# Substitutions in a nanobody against Pcc1

The target is transcription factor Pcc1 from Acetobacteraceae.

Target sequence: MSEQFAPVEFHCVVEASPGALSRVLEPLAKRDLVPDTVRATREGATLRVSLTVLRMPVEMIHLVEGNIGQIFGVLRQETTLLAQRRAAA

Starting nanobody, numbered sequentially along the chain: EVQLVESGGGVVQPGGSLRLSCAASGFTGSTIQYYWYRQAAGIERELIASINTDGNTRYADSVKGRFTISRDNSENTMYLQMNSLRAEDTGLYYCVKLIRVPYPGGRSISENHWGQGTLVTVSS

This is the structural model for those sequences.
């Protein structure tokens, strides 16, 4: 068995709605993943969300990225593979 | 350069129909979703419809059952069929395409690209 892990940040900007944050978190929850950090900031009509998973299964990165991209109202999304940690955000 | 060009707007009577088209060109990434937004004077933009690459569609309650989003097999053209139009549907209609581009260093960025809009006026 050779599972590989990497630190990943999932960042997105979505139309603000009561369920938006829950919908951004759901792709991790469905896969039994607990984010190491969660930051969410309301900016007018949008919500900015950043999720960090320090031991993200590499084979699941595209799945989570894909799920977030399918959210009704996603305006921007950035997935960052954190190859080497030097400082915490 | 990514370009989105809407067409099909115009003046129509209440109860009438219009079909909007959106032609996209110059894309160098992966398409994630297509949206239609609309904006009436003095009101915030409203997301009214989406279609993803699997063909799944979603609609705002304000247009559900009256509007249908679709796209052609080439994925370069998106449509909005608008039926049973009402005065409150008057506004500027924008097509929007969410496109993902990979970057060096393990980054992937998806951003919306907006057209200039096509005007729909519903009046008696």
């Amino acid at each position: 068995m050779s599972e590989q892990f990497a630190p990943v940040e999932f960042h997105c900007v979505v139309e603000a709605s009561p369920g938006a944050l829950s919908r951004v978190l759901e792709p991790l929850a469905k896969r039994d993943l607990v984010p190491d950090t969660v930051r969410a900031t309301r900016e007018g009509a949008t919500l900015r969300v950043s999720l960090t998973v320090l031991r993200m299964p590499v084979e699941m990165i595209h799945l989570v990225e894909g799920n977030i991209g399918q959210i009704f109202g996603v305006l921007r999304q950035e997935t960052t593979l954190l190859a080497q940690r030097r400082a915490a955000a | 350069e990514v370009q989105l060009v809407e067409s099909g707007g115009g003046v129509v009577q209440p109860g009438g129909s219009l079909r909007l088209s959106c032609a996209a060109s110059g894309f160098t990434g992966s398409t994630i979703q297509y949206y239609w937004y609309r904006q009436a004077a003095g009101i915030e933009r409203e997301l009214i419809a989406s279609i993803n690459t699997d063909g799944n569609t979603r609609y705002a309650d304000s247009v559900k059952g009256r509007f249908t989003i679709s796209r052609d097999n080439s994925e370069n053209t998106m449509y909005l069929q608008m039926n049973s139009l009402r005065a409150e549907d008057t506004g500027l209609y924008y097509c929007v395409k969410l496109i993902r581009v990979p970057y060096p260093g393990g980054r992937s960025i998806s951003e919306n690209h907006w057209g200039q809009g096509t005007l729909v006026t519903v009046s008696s």

All structures and binding effects here come from computation, not measurement.

## Ile32Tyr

Predicted binding of the Ile32Tyr variant shows a loss relative to the starting design. In the binder's CDR1, Ile32 rests on target Gly69 and makes a backbone hydrogen bond to target Gln70. Tyrosine spreads across target Gly66, Gly69 and Gln77 but gives up that bond. Hydrogen bonds from binder Arg100 to target Gln77 and from binder Asn112 to target Val74 also disappear, suggesting that the ring crowds its neighbors. The starting design remains the incumbent, the best so far.

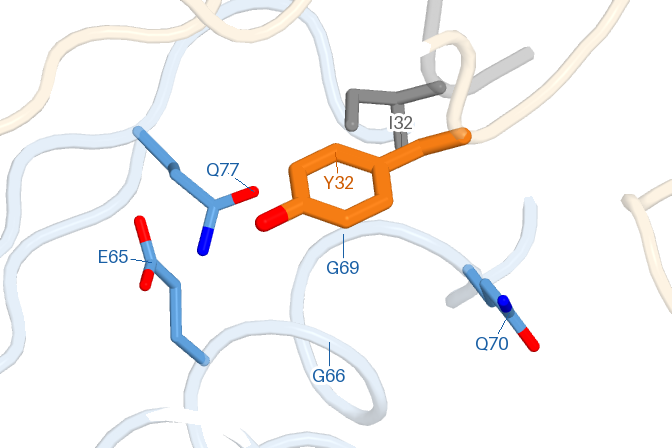
Ile32Tyr, with the old side chain gray, the new one orange, and target Glu65, Gly66, Gly69, Gln70 and Gln77 blue. Each close-up shows one of several predicted models, with close polar atoms joined by dashes; the text counts only contacts that most of the models share.

## Glu111Val

In the Glu111Val variant, the modelled interaction is greatly weakened. Glu111 in CDR3 lies against target Arg76 and forms a salt bridge with it. The variant cannot be placed reliably on the target, so the cause is an inference: a short, neutral valine offers the arginine no countercharge. Glu111 stays.

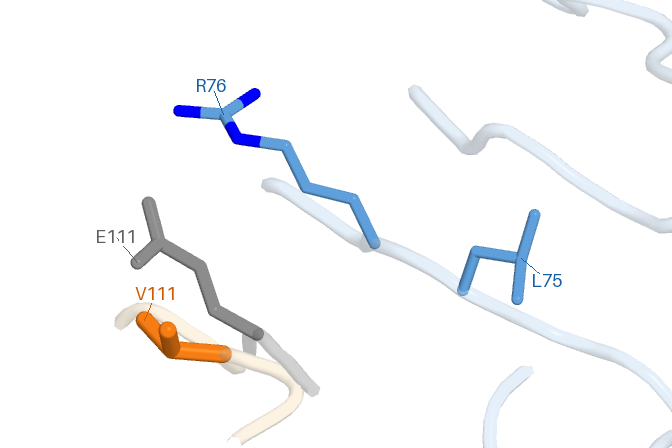
Glu111Val overlaid on the incumbent's pose, beside target Leu75 and Arg76.

## Tyr35Asn, Arg100Ser and Glu111Gln

With Tyr35Asn, Arg100Ser and Glu111Gln in place, predicted binding falls steeply. Tyr35 in CDR1 hydrogen bonds to the target backbone at Ile71, Gly73 and Val74, while Arg100 and Glu111 in CDR3 form salt bridges with target Glu65 and Arg76, respectively. No dependable complex emerges for the variant. Removing those charges is a plausible cause, but the substitutions cannot be judged separately, and none is kept.

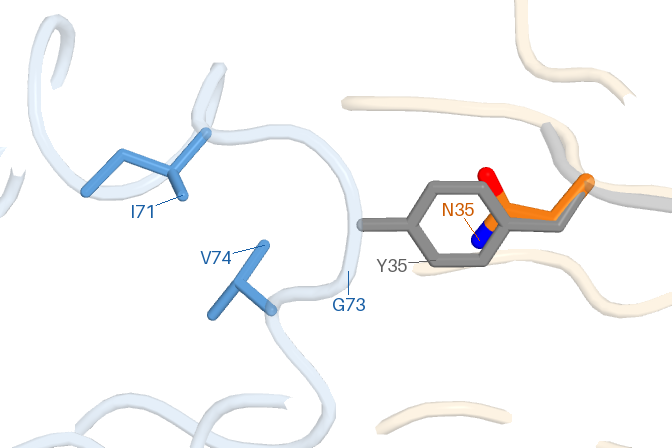
Tyr35Asn overlaid on the incumbent's pose, with target Ile71, Gly73 and Val74.

## Arg58Val

The predicted effect of Arg58Val is much weaker binding. Arg58 in CDR2 lies against target Phe72 and hydrogen bonds to the backbone of target Gln70. Valine has no side-chain donor and is probably too short to cover the ring in the same way, though the variant's placement is too uncertain to confirm this. The incumbent stands.

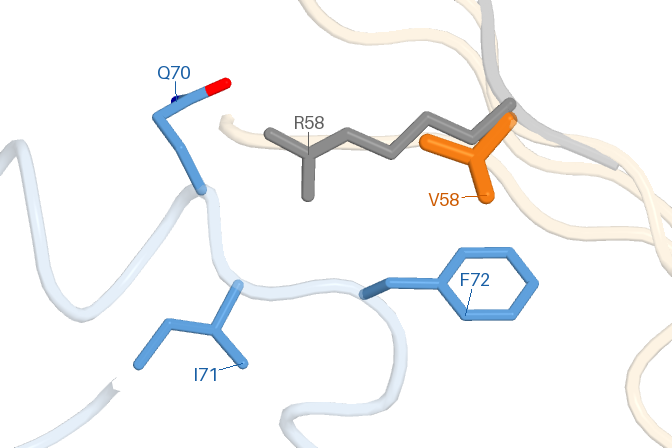
Arg58Val overlaid on the incumbent's pose, near target Gln70, Ile71 and Phe72.

## Ile109Arg

For the Ile109Arg variant, the computed result is a large loss of binding. Ile109 touches target Glu78 from a stretch of CDR3 that pairs, backbone to backbone, with a target strand. Arginine might seem a good partner for glutamate, yet no trustworthy binding mode is found. Repulsion from nearby target Arg76 is one possible reason. The substitution is dropped.

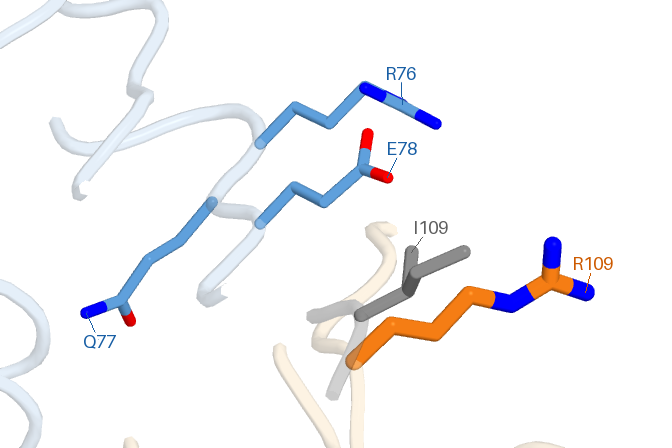
Ile109Arg overlaid on the incumbent's pose, along target Arg76, Gln77 and Glu78.

## Leu98Phe, Gly106Pro and Ile109Val

In the variant combining Leu98Phe, Gly106Pro and Ile109Val, all in CDR3, the predicted interaction is strengthened. Leu98 only grazes target Gly69, Val74 and Leu75, whereas phenylalanine settles against these and target Arg76. Pro106 keeps glycine's backbone hydrogen bond with target Leu81, and Val109 keeps isoleucine's contact with target Glu78.

There are apparent costs. Binder Gln33, Tyr35 and Arg100 lose hydrogen bonds to target Gln70, Ile71 and Gln77, respectively, and binder Arg107 approaches the like charge of target Arg76. Fuller packing by the ring may outweigh these, and proline may stiffen the loop, but no substitution is isolated. All three enter the new incumbent.

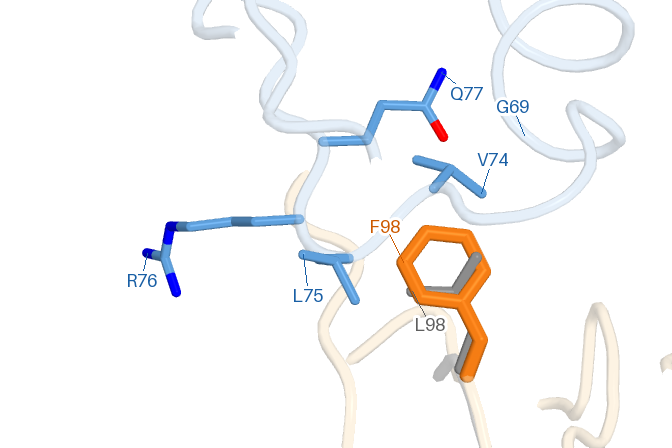
Leu98Phe among target Gly69, Val74, Leu75, Arg76 and Gln77.

## Ile32Tyr in the Phe98 background

With Ile32Tyr placed in this incumbent, computed binding falls sharply. Where isoleucine touches target Gly69, tyrosine also reaches target Glu65 and Gly66. Binder Ser110 gains a hydrogen bond to target Gln77, but binder Arg58 loses its bond to target Gln70 and nears the positive target Arg23. Binder Tyr35 also loses packing with target Val74, and binder Asn112 unpairs from target Leu75. Again the bulkier residue seems to unsettle the wider interface, and Ile32 stays.

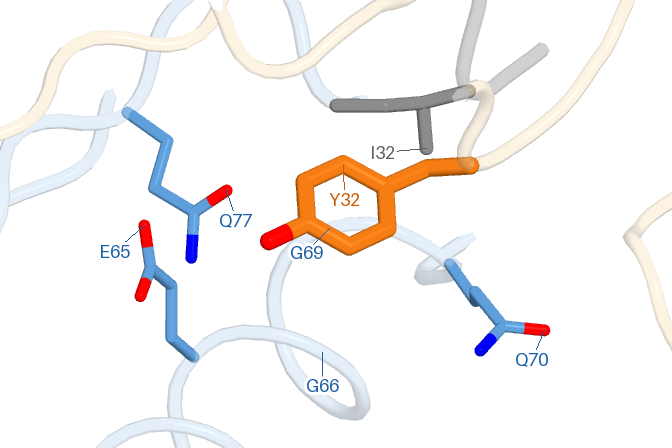
Ile32Tyr with target Glu65, Gly66, Gly69, Gln70 and Gln77.

## Arg100Gln

Arg100Gln is expected to make binding weaker. Arg100 lies along target Glu65 and forms a salt bridge with it, while the shorter, neutral glutamine hardly reaches it. A new contact between binder Pro106 and target Leu81 apparently does not make up for the lost charge pair. The incumbent keeps its arginine.

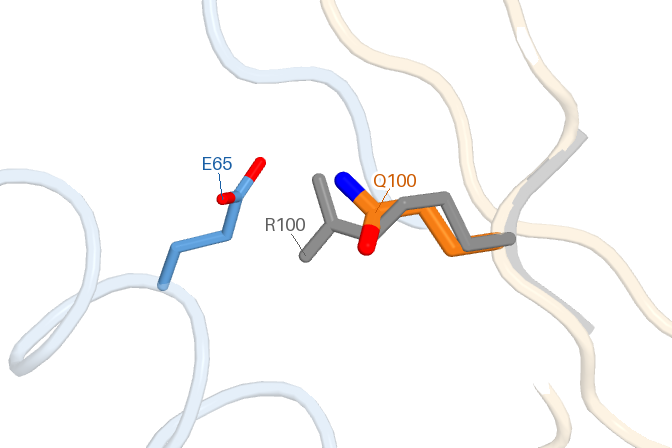
Arg100Gln opposite target Glu65.

## Ser110Asp

Modelled binding of the Ser110Asp variant shows a large loss relative to the incumbent. Ser110 in CDR3 pairs with target Gln77 through the backbone, and aspartate retains that bond while adding packing. Binder Asn112 gains a hydrogen bond to target Leu75, and binder Arg100 loses its packing against target Glu65. These modest shifts do not explain so large a drop, although a negative charge near that glutamate may be costly. Serine is retained.

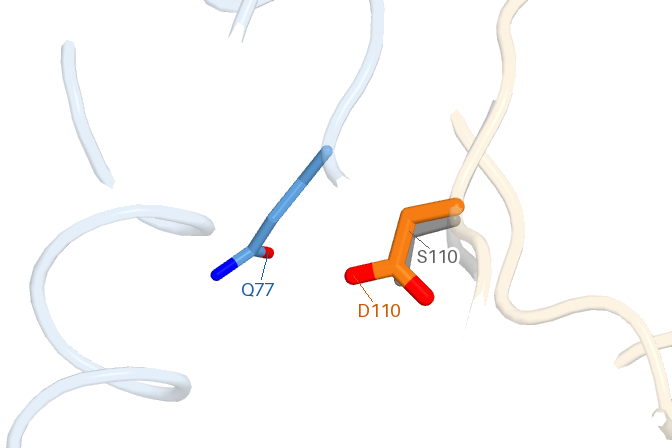
Ser110Asp beside target Gln77.

## Gln33Asn, Phe98Asn and Val109Ile

In the variant carrying Gln33Asn, Phe98Asn and Val109Ile, the predicted interaction is severely weakened, and its geometry is unreliable. Gln33 in CDR1 hydrogen bonds to the backbone of target Gly69 and Ile71, which the shorter asparagine may not reach. Phe98Asn swaps the ring covering target Gly69 and Val74 through Arg76 for a small polar group. Val109Ile merely restores the starting residue beside target Glu78, so the other two are likelier causes, though neither is tested alone. None carries forward.

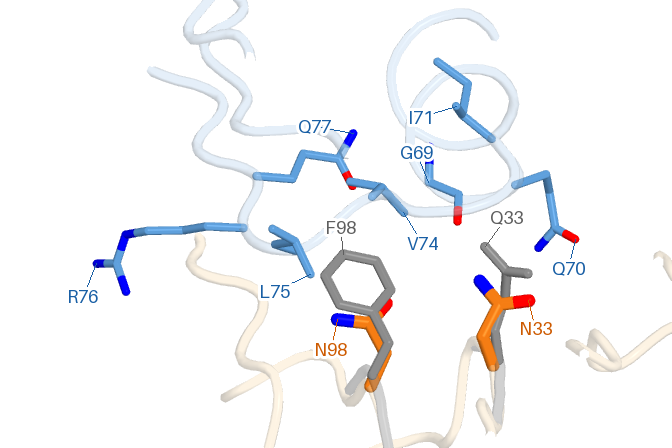
Gln33Asn and Phe98Asn overlaid on the incumbent's pose, with target Gly69 through Ile71 and Val74 through Gln77.

## Arg58Asp, Ser110Thr and Glu111Arg

With Arg58Asp, Ser110Thr and Glu111Arg together, predicted binding falls far below the incumbent's. Arg58Asp removes the long side chain that engages target Gln70 and Phe72. Ser110Thr adds a branch where the binder pairs with target Gln77, and Glu111Arg puts a positive charge in place of target Arg76's salt-bridge partner. The charge reversals are natural suspects, but no credible complex is available to inspect and the effects are mixed. The incumbent is unchanged.

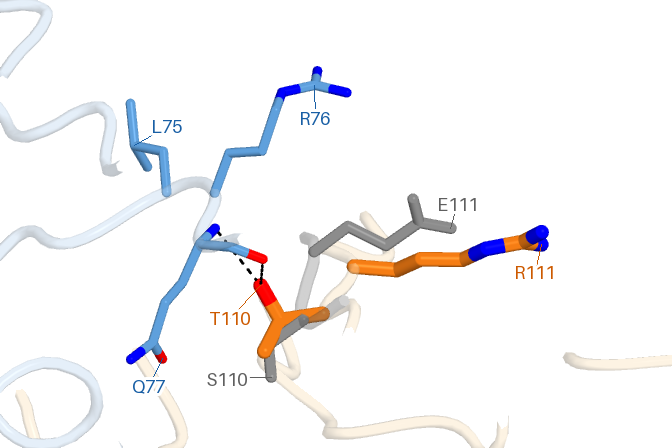
Ser110Thr and Glu111Arg with target Leu75, Arg76 and Gln77.

## Arg100Lys

The expected effect of Arg100Lys is that binding gets neither stronger nor weaker. Lysine keeps the salt bridge with target Glu65 without arginine's packing, and binder Arg107 is no longer close to target Arg76. Set beside the glutamine result, this suggests that positive charge matters more than exact shape at position 100. With no clear gain, Arg100 stays.

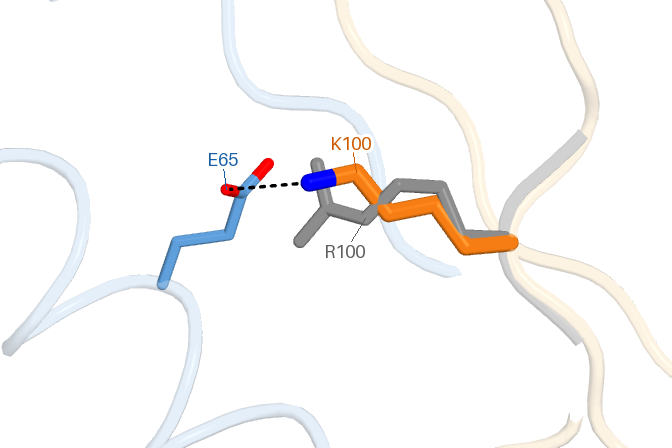
Arg100Lys opposite target Glu65.

## Ser110Ile

For Ser110Ile, the computed outcome is a large loss of binding. Serine's backbone bond with target Gln77 could in principle survive the change, but the variant finds no convincing position on the target. Since aspartate also fares badly, this spot may have room only for a small, neutral side chain. Isoleucine is not adopted.

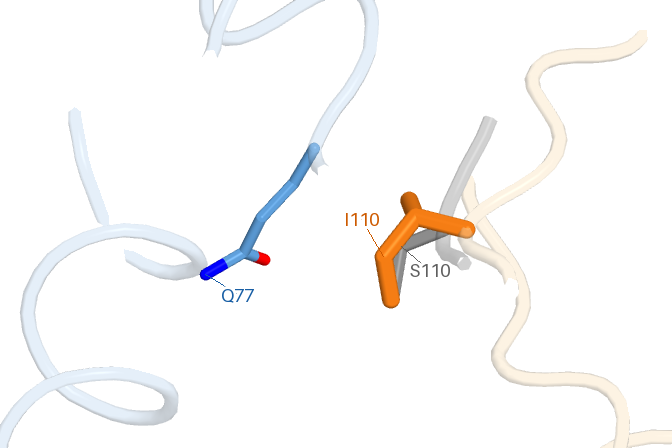
Ser110Ile overlaid on the incumbent's pose, beside target Gln77.

## Val109Trp

In the Val109Trp variant, the modelled interaction is weakened. Valine touches target Glu78, and tryptophan extends over target Arg76 as well. That arginine is no longer near binder Arg107, but it also loses its salt bridge with binder Glu111. The large ring appears to gain surface at the expense of a more useful charge pair, and Val109 remains.

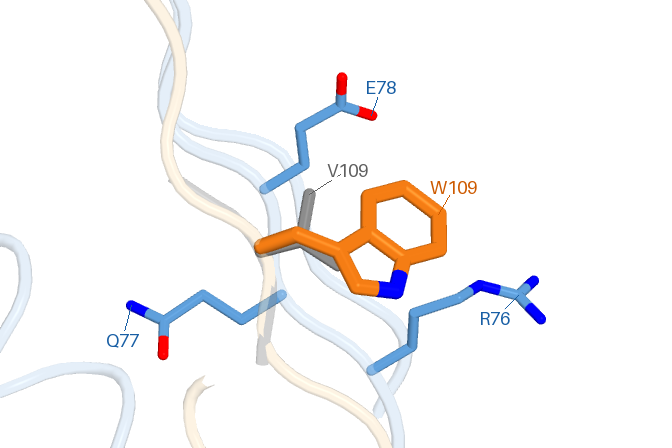
Val109Trp along target Arg76, Gln77 and Glu78.

## Pro102Arg

With Pro102Arg in place, predicted binding rises. Pro102 in CDR3 has no lasting contact with the target, whereas arginine forms a salt bridge with target Glu65. Binder Arg100 also regains its hydrogen bond to target Gln77, and binder Pro106 comes to rest on target Leu81. More positive charge around the glutamate probably helps, perhaps along with a change in loop shape. This variant becomes the incumbent.

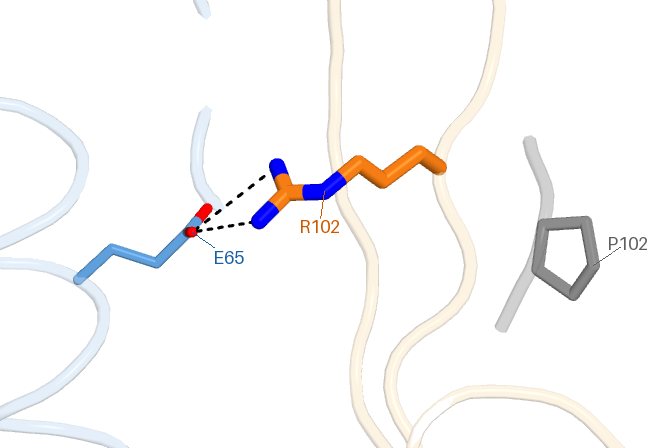
Pro102Arg with target Glu65.

## Tyr35Leu

Tyr35Leu is expected to make binding stronger. Tyr35 lies against target Gly73 and Val74 and hydrogen bonds to the latter's backbone, while leucine makes no consistent target contact. Elsewhere, binder Ile32 recovers its backbone hydrogen bond to target Gln70, and binder Arg107 settles against target Glu78 while nearing target Arg76 again. Binder Tyr37 and Asn112 lose packing with target Glu15 and Leu75, respectively. The contacts do not clearly explain the gain, though a smaller residue may let the surrounding surface seat better. The substitution is kept.

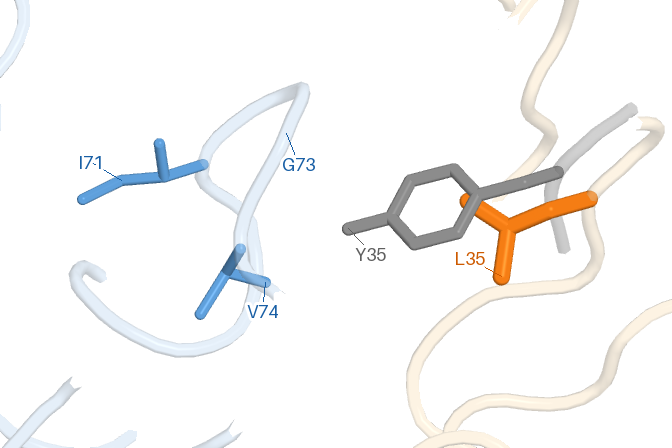
Tyr35Leu with target Ile71, Gly73 and Val74.

## The resulting design and what Pcc1 favors

The best design carries Tyr35Leu, Leu98Phe, Pro102Arg, Gly106Pro and Ile109Val. Its predicted binding is far better than the starting design's, and its interface is modelled with confidence.

Final sequence: EVQLVESGGGVVQPGGSLRLSCAASGFTGSTIQYLWYRQAAGIERELIASINTDGNTRYADSVKGRFTISRDNSENTMYLQMNSLRAEDTGLYYCVKFIRVRYPGPRSVSENHWGQGTLVTVSS

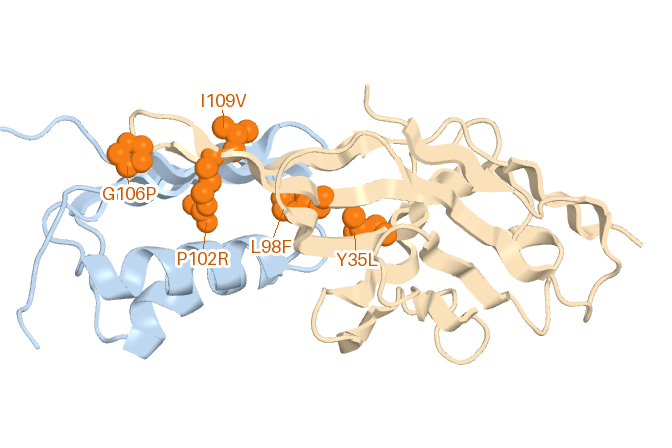
The whole final complex, with the target pale blue, the binder pale orange and the side chains that differ from the start as orange spheres.

The predictions favor a CDR3 whose backbone, at positions 106, 108 and 110, pairs with the target strand at Leu81, Thr79 and Gln77. Along this stretch they prefer small, neutral Ser110 and a modest aliphatic residue at 109. Complementary charges flank the pairing: Glu111 faces target Arg76, Arg107 faces target Glu78, and Arg100 and Arg102 face target Glu65, with lysine doing about as well at 100. Phe98 covers the patch around target Gly69 and Val74, although its benefit is seen only together with Pro106 and Val109.

Outside CDR3, the favored design holds target Gly69 through Phe72 with compact Ile32, hydrogen-bonding Gln33 and Asn52, and long Arg58, while binder Leu47 and Ser50 also meet the target's ring. Leucine is preferred to tyrosine at binder position 35 despite touching less.

In the binder, the predictions disfavor tyrosine at 32, valine at 58 or 111, loss of positive charge at 100, arginine or tryptophan at 109, and aspartate or isoleucine at 110. Extra contact from a larger side chain tends not to pay when neighboring hydrogen bonds or salt bridges are lost with it.